# Side-chain replacements in a nanobody against YtxJ

The nanobody studied here covers a surface of helices and adjoining loops on the bacillithiol system redox-active protein YtxJ from Membranihabitans. This surface mixes small polar side chains with hydrophobic and basic ones. All structures and binding outcomes described below come from computational prediction, not from measurement.

Target sequence: MKNIKELQSTEDLDLLIERSKEKPQIIFKHSTSCSISAFVKNRVYKQLKSDSQDLDFNYLDLIQYRNISNLIADRFQVIHESPQIIVVSKGQSIYNASHLDISMDALPVVLEKIS

Starting nanobody sequence: QVQLQESGGGLVQAGGSLKLSCTASGLTISAVSMGWFRQIARKKREFVASISSSTGSTNYLDSVKGRFIISRDDAKNTLYLQMNSLKPEDTAVYYCAAMGPSTDSDEEGFVLYWGQGTQVTVSS

Co-folded model of the target and the binder:
């Protein structure tokens, strides 16, 4: 299983942005009160467990840390959705997907394009 | 007025099958993503299955995958859930749902319309 970082402060987001300068950073925003978000989270985590790719995956509990969720939407100019996945490279969002459109199967194509 | 009407629920023995139907009026089901949710007594509603309007792709809760099949008949404007190998744990009220874009983070996610629900009871 790959290490999953949790975003719990604005400093965590600042570090993510710095890491994105060297390697794409994946943000997964989860609502703990939404059954579709729970379904999507379970599917994503199973795909991470079975996938041999080395991905930098960052989890946000958007209910507990709304200030960080709002900052992500403003910083990366992505309209907030729940659940939502965002790929950040060099401080910019290069991909997002929401709700049932979220799939880790789409990420290899996205990551291949930004070499 | 959009209306989603479920039917096909009932009492069935474990290992049996049921097919749920959801007929829509005021809404073309091929134009939106459709899904089934269920609510076990005194618990939060949970996602069961969906079919995407844009790709036709399906999603299933892990505990029902391989046993339940979501489908639709666009000519009848009807969504289906074929439920096979039923278990007592599948006992719930089943809801048809029409889904769309939403920033709402509540427990229903981005559901635009809910059906009235149909009871499925699986006896041991």

The target's helices contribute S35, I36, F39, N42, R43, K46 and R66, and its loops contribute S31, T32, S33, C34, L62, I63, H80, S82, H99 and L100. The starting nanobody, 124 residues long, cannot be placed on the target with confidence. Each variant is made from, and compared with, the best design so far, called the incumbent. Residues are numbered sequentially along each chain, not by an antibody scheme.

## S50->V and S102->L

The predicted effect of S50->V and S102->L on binding is detrimental. Two binder serines, in CDR2 and CDR3 respectively, give up their hydroxyls for branched hydrophobic groups. Neither design has a dependable bound arrangement, so contacts cannot explain the decline, and the starting design remains the incumbent.

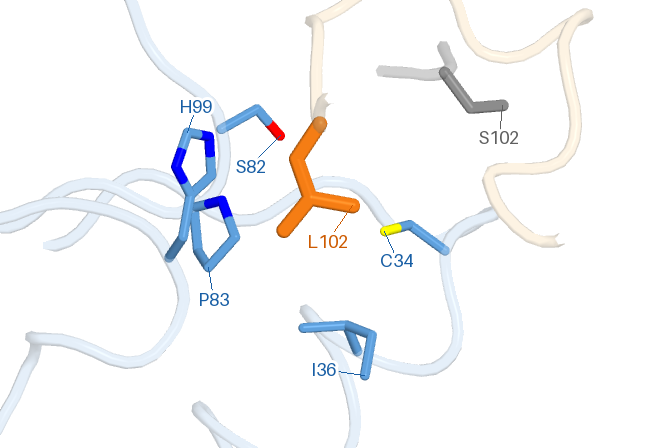
S102->L near target C34, I36 and H99, with the old binder laid onto the new pose, the old side chain in gray, the new one in orange and target residues in blue. Here and below, any dashes link polar atoms that lie close in one sampled model; the text counts only contacts that most of the models share.

## N59->Y

Following N59->Y, the nanobody is expected to bind less tightly. A small amide in CDR2 becomes a large aromatic side chain that can still form hydrogen bonds. The binder's placement stays uncertain, leaving no specific interaction to blame, and the replacement is dropped.

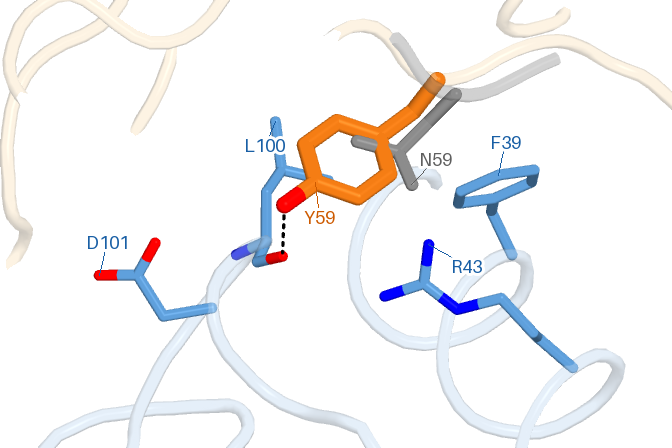
N59->Y with target F39, R43, L100 and D101.

## N59->M and E107->Y

The variant carrying N59->M and E107->Y is modelled to engage the target less strongly than the incumbent. CDR2 gains a flexible hydrophobic side chain, while CDR3 trades a negative charge for a ring. There are no reliable contacts to compare, and neither replacement is kept.

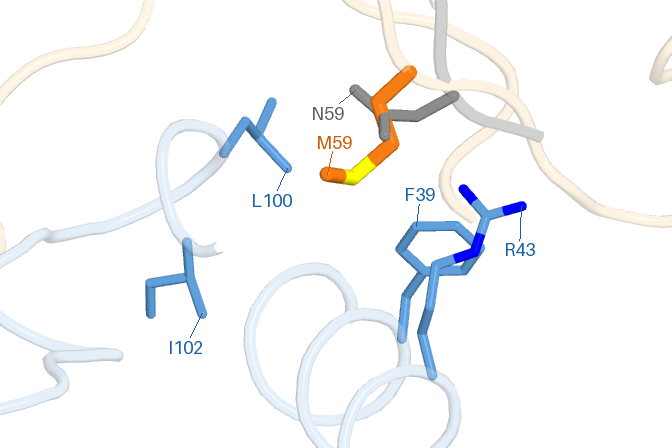
N59->M with target F39, R43, L100 and I102.

## S50->I

The computed effect of S50->I is unfavorable. Both variants with a branched hydrophobic residue at this CDR2 position have now fallen behind, which may indicate a preference for serine. Without a settled complex, the structural cause is unknown, and the starting design stands.

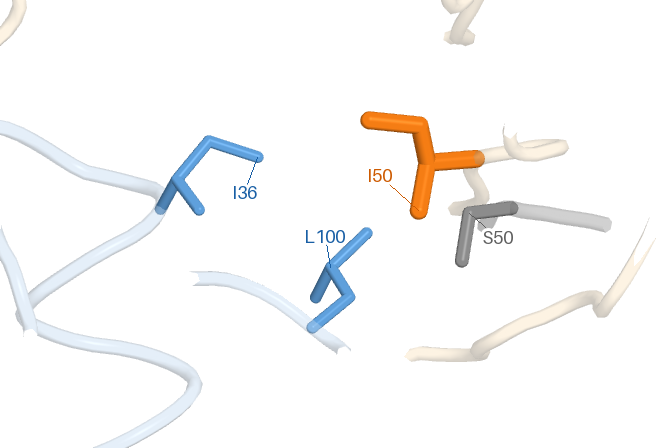
S50->I with target I36 and L100.

## L112->S

With L112->S, the nanobody is predicted to bind far more tightly, and this variant becomes the incumbent. A defined complex emerges, although S112 in CDR3 makes no consistent contact with the target. Its own contacts therefore do not explain the gain; one possibility is that removing the leucine changes how the loop prefers to fold.

Elsewhere in CDR3, binder D106 now forms a salt bridge with target R66, binder E108 hydrogen-bonds to target S35, and binder F110 rests against target H99.

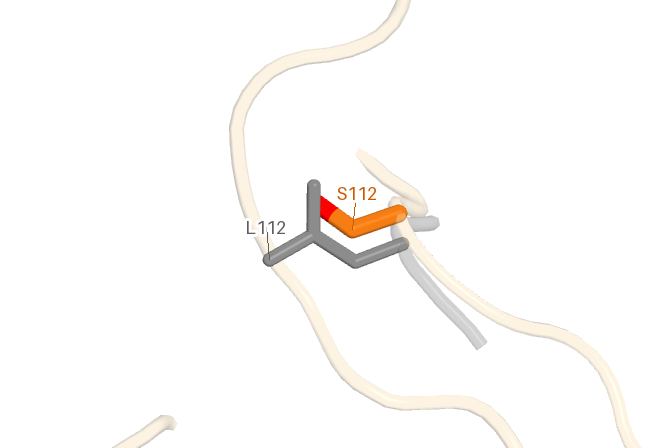
L112->S, with no target residue near enough to be drawn.

## D106->V and G109->V

Together, D106->V and G109->V have a strongly detrimental effect on predicted binding. In the incumbent, binder D106 makes a backbone hydrogen bond to target S31, lies against L62 and I63, pairs with R66 and hydrogen-bonds to H80. Binder G109 only grazes target C34.

The variant loses its defined placement and is discarded. Valine cannot supply the aspartate's charge, which is a plausible cause, but the two CDR3 replacements are not tested separately.

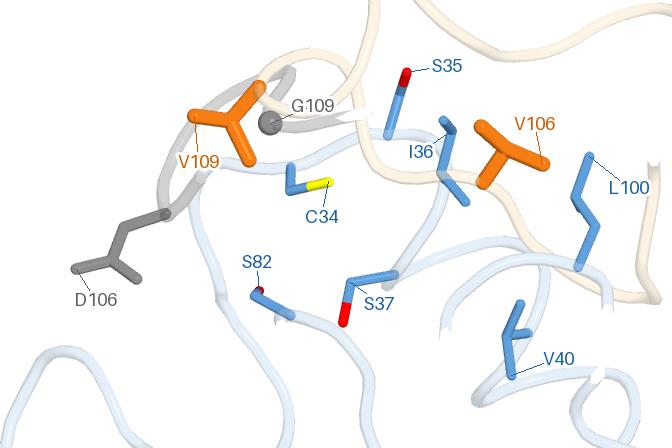
D106->V and G109->V, with the variant laid onto the earlier design's pose, near target C34, S35, I36 and S82.

## S105->T and E108->L

The variant with S105->T and E108->L is expected to engage the target far less strongly than the incumbent. Binder S105 has no lasting partner on the target, whereas its CDR3 neighbor E108 sits against target S35 and hydrogen-bonds to both its backbone and its side chain. A leucine side chain can make neither bond, which may be why the complex becomes uncertain. The pair is not retained.

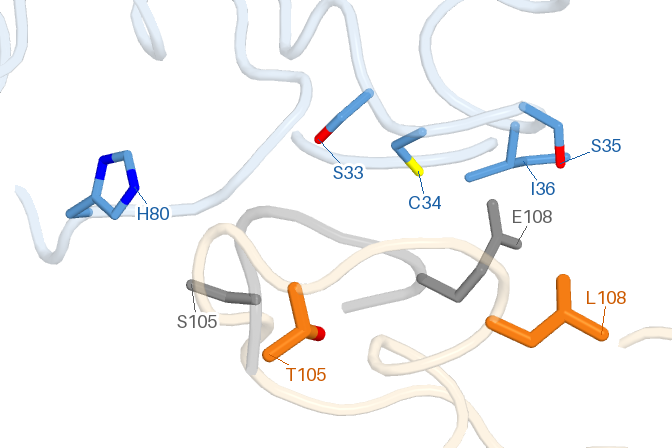
E108->L and S105->T with target S33, C34, S35, I36 and H80.

## N59->R and D106->A

After N59->R and D106->A, modelled binding is much weaker, and the incumbent stays. Binder N59 in CDR2 lies against target F39 and hydrogen-bonds to R43, so an arginine there could bring like charges together. Alanine at binder position 106 removes the carboxylate that pairs with target R66. Either change could account for the variant's lack of a reliable placement.

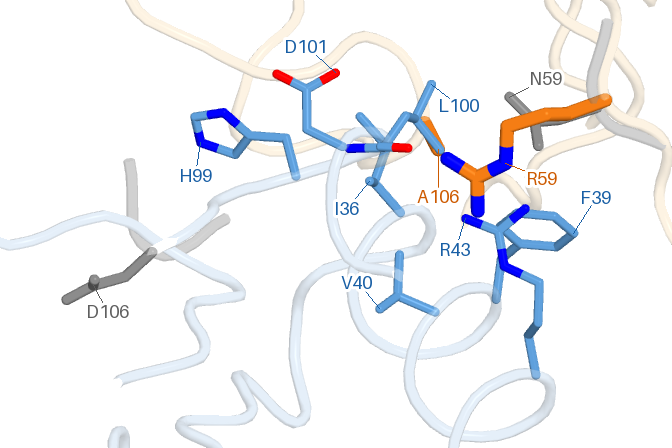
D106->A and N59->R, with the variant laid onto the earlier design's pose, near target F39, R43, H99 and L100.

## E108->L

The predicted effect of E108->L alone is severely detrimental. The glutamate that hydrogen-bonds to target S35 becomes a hydrocarbon side chain, and no convincing complex remains. This replacement is thus sufficient for a large loss without S105->T, which suggests that target S35 needs a polar partner in CDR3. The incumbent is unchanged.

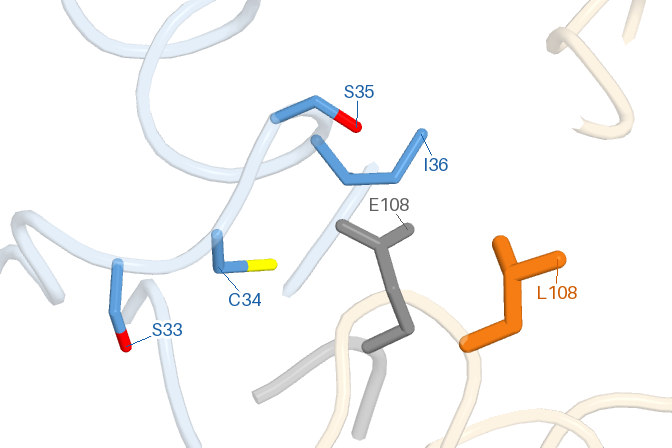
E108->L with target S33, C34, S35 and I36.

## G109->W

Following G109->W, the nanobody is predicted to bind far less tightly. The binder's glycine only brushes target C34, and the tryptophan variant has no trustworthy contacts to inspect. A bulky, largely nonpolar ring may distort this stretch of CDR3 or displace its polar neighbors. That reading also fits the earlier variant containing G109->V, and this one is likewise set aside.

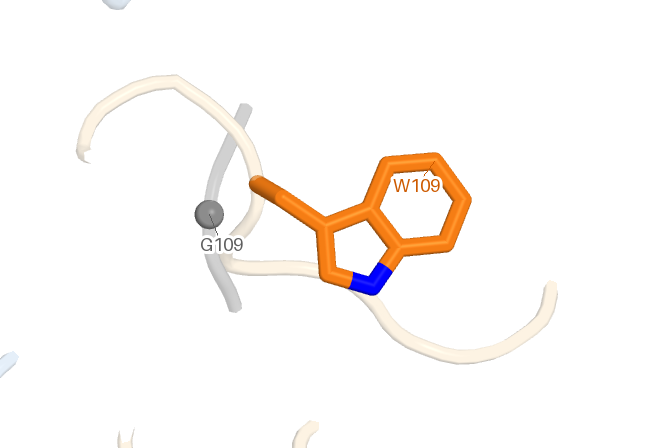
G109->W, with no target residue close enough to appear.

## V111->Y

The V111->Y variant is computed to engage the target much less strongly than the incumbent. Binder V111 in CDR3 makes only glancing contact with target I36, yet with tyrosine the whole placement becomes doubtful. So slight a contact does not explain the loss, though the larger ring may be hard for the loop to accommodate. Valine is kept.

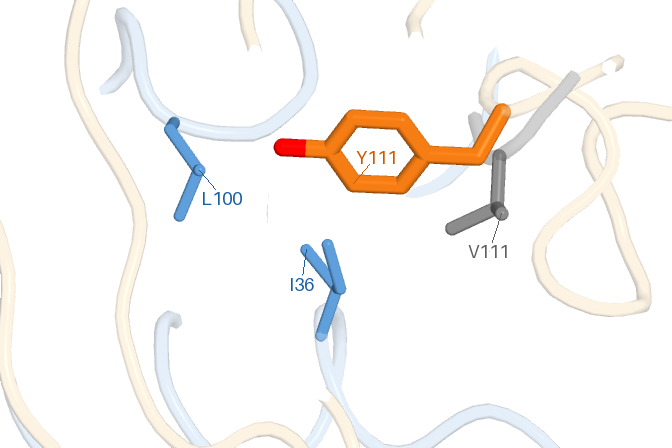
V111->Y with target I36 and L100.

## D106->L

The modelled effect of D106->L is strongly unfavorable. Leucine might in principle suit target L62 and I63, which the aspartate touches, but its side chain offers no salt bridge to R66 or hydrogen bond to H80. As in the valine and alanine variants, the complex is no longer well defined. This isolated replacement suggests that polar chemistry matters more here than added hydrophobic surface, and binder D106 stays.

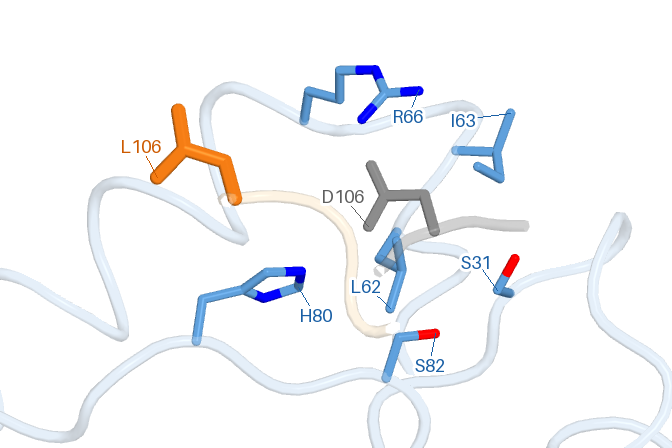
D106->L, with the variant laid onto the earlier design's pose, among target S31, L62, I63, R66 and H80.

## M99->I

With M99->I, the nanobody is expected to bind much less tightly. Binder M99, near the start of CDR3, lightly touches target I36 and L100, while the isoleucine variant cannot be placed reliably. Both side chains are hydrophobic and similar in size, so methionine's flexible, unbranched shape may be what counts. The replacement is not carried forward.

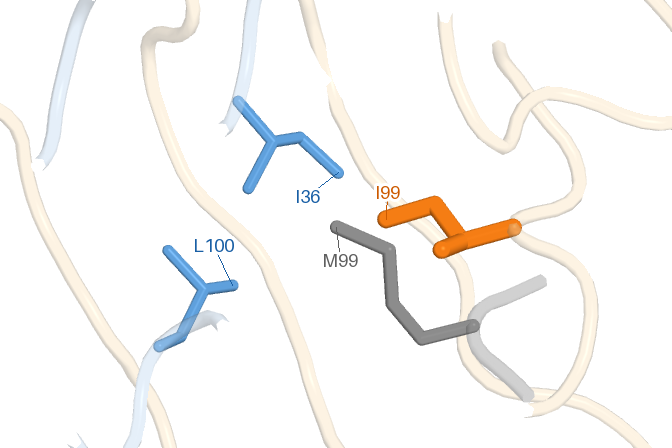
M99->I with target I36 and L100.

## E107->Q

The E107->Q variant is predicted to engage the target far more weakly than the incumbent. Binder E107 in CDR3 only skims target S33 and C34, which does little to explain why glutamine leaves the complex unresolved. Because the replacement preserves size while removing charge, the negative charge itself probably contributes. The glutamate is retained.

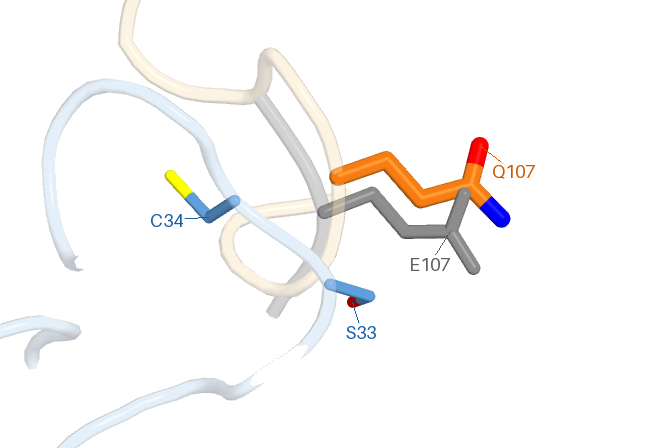
E107->Q with target S33 and C34.

## F110->T

F110->T has a large detrimental effect on computed binding. The ring of binder F110 in CDR3 lies against target H99, and the small, polar threonine cannot offer a comparable face. Losing that packing may explain why the variant has no dependable placement. The incumbent holds.

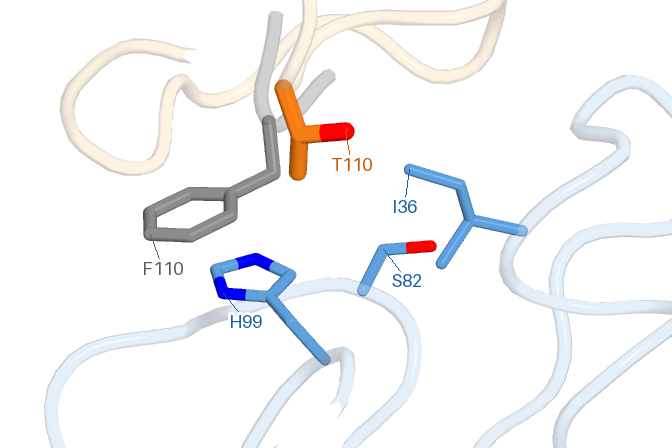
F110->T with target I36, S82 and H99.

## S105->G and F110->I

Following S105->G and F110->I, binding is expected to be far weaker, and neither replacement is kept. Binder S105 has no persistent contact to lose, although glycine could loosen CDR3. Isoleucine keeps binder position 110 hydrophobic but removes the ring that meets target H99, and the complex becomes uncertain. Taken with F110->T, this points to a need for aromatic shape, though the glycine may share the responsibility.

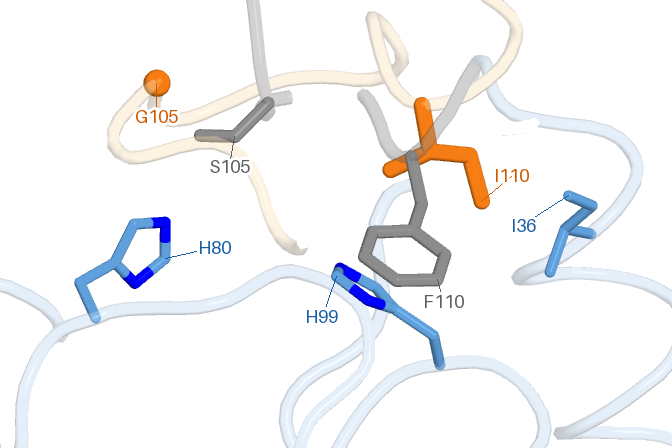
F110->I and S105->G with target I36, H80 and H99.

## E108->D and G109->D

The variant with E108->D and G109->D is modelled to engage the target far more strongly than the incumbent, and takes its place. The shorter D108 gives up the glutamate's hydrogen bonds to target S35 and only brushes C34. Binder D109 takes over: where glycine scarcely reached target C34, the aspartate fits against C34, S35 and I36. It hydrogen-bonds to the backbones of S35 and I36 and to the S35 side chain.

These target residues lie where a loop enters a helix, a setting in which exposed backbone NH groups commonly suit a carboxylate. Nearby, binder D106 gains packing against target H80, and binder E107 gains a salt bridge with target R66. The contacts suggest a better-seated loop, but the improvement belongs to the pair, since neither replacement is tested alone.

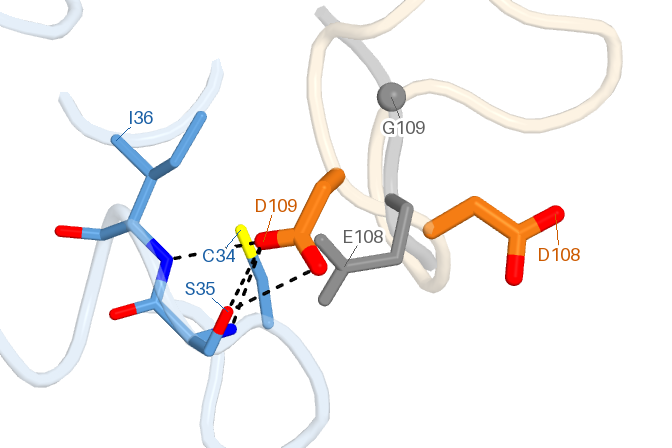
G109->D and E108->D, with the old binder laid onto the new pose, beside target C34, S35 and I36.

## N59->W and D109->I

The predicted effect of N59->W and D109->I is strongly detrimental. Tryptophan replaces the compact CDR2 amide that touches target F39 and hydrogen-bonds to R43. Isoleucine removes the CDR3 carboxylate positioned at target S35 and I36. The variant has no secure placement and is dropped; lost polar interactions at either site could be the cause.

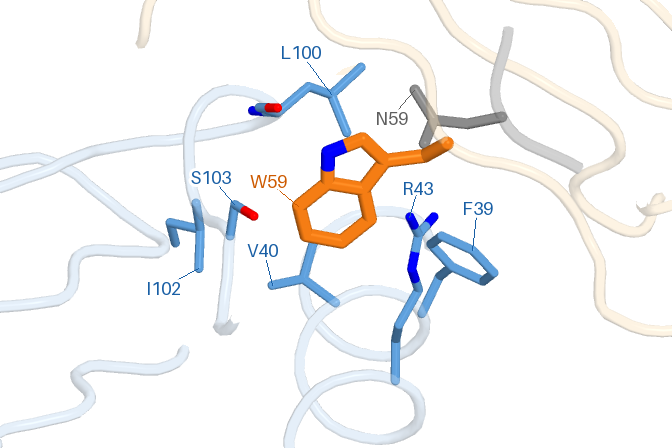
N59->W with target F39, V40, R43 and L100.

## The design carrying E108->D, G109->D and L112->S

The best design overall differs from the start by these CDR3 replacements alone. Its predicted binding is far better than that of the starting nanobody, although confidence in the modelled interface is only moderate.

Final nanobody sequence: QVQLQESGGGLVQAGGSLKLSCTASGLTISAVSMGWFRQIARKKREFVASISSSTGSTNYLDSVKGRFIISRDDAKNTLYLQMNSLKPEDTAVYYCAAMGPSTDSDEDDFVSYWGQGTQVTVSS

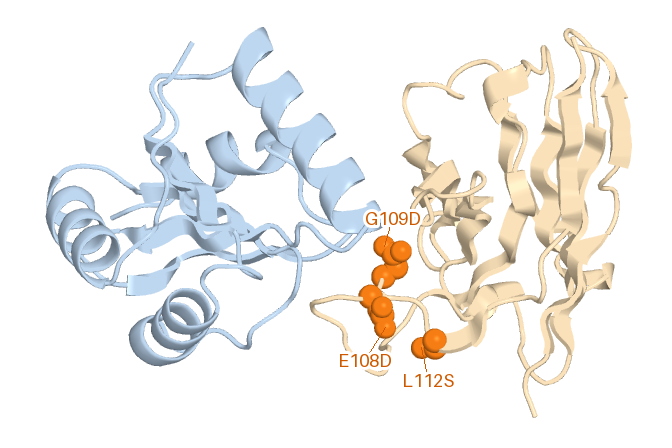
The whole final complex, with the target in pale blue, the binder in pale orange and the side chains that differ from the start as orange spheres.

Against this surface, the predictions favor an acidic CDR3 with precisely placed carboxylates. Binder D106 engages target S31, L62, R66 and H80, binder E107 also pairs with target R66, and binder D109 meets the helix entrance at target S35 and I36, with aspartate beside it at position 108. Hydrophobic shape appears to matter too, with aromatic binder F110 against target H99 and unbranched binder M99 against target I36. Serine is favored over leucine at binder position 112, apparently through an indirect effect.

Outside CDR3, the compact, polar binder N59 meets target F39 and R43. In the framework, binder F37 lies against target I36, while binder F47 contacts target S35, F39 and L100 and makes a backbone hydrogen bond to S35. Binder D62 hydrogen-bonds to target N42 and forms a salt bridge with K46. No variant tests these framework positions, so their importance rests on modelled contacts alone.

The predictions disfavor replacing the CDR3 acids with uncharged residues, removing the ring at binder position 110, introducing isoleucine at 99, or placing large aromatics at 109 or 111. Hydrophobic or aromatic replacements at 50 and 59 also bring no benefit, although most are assessed without a defined complex. Overall, the predictions favor preserving the existing hydrophobic contacts while matching the target's basic residues and exposed backbone with acidic side chains.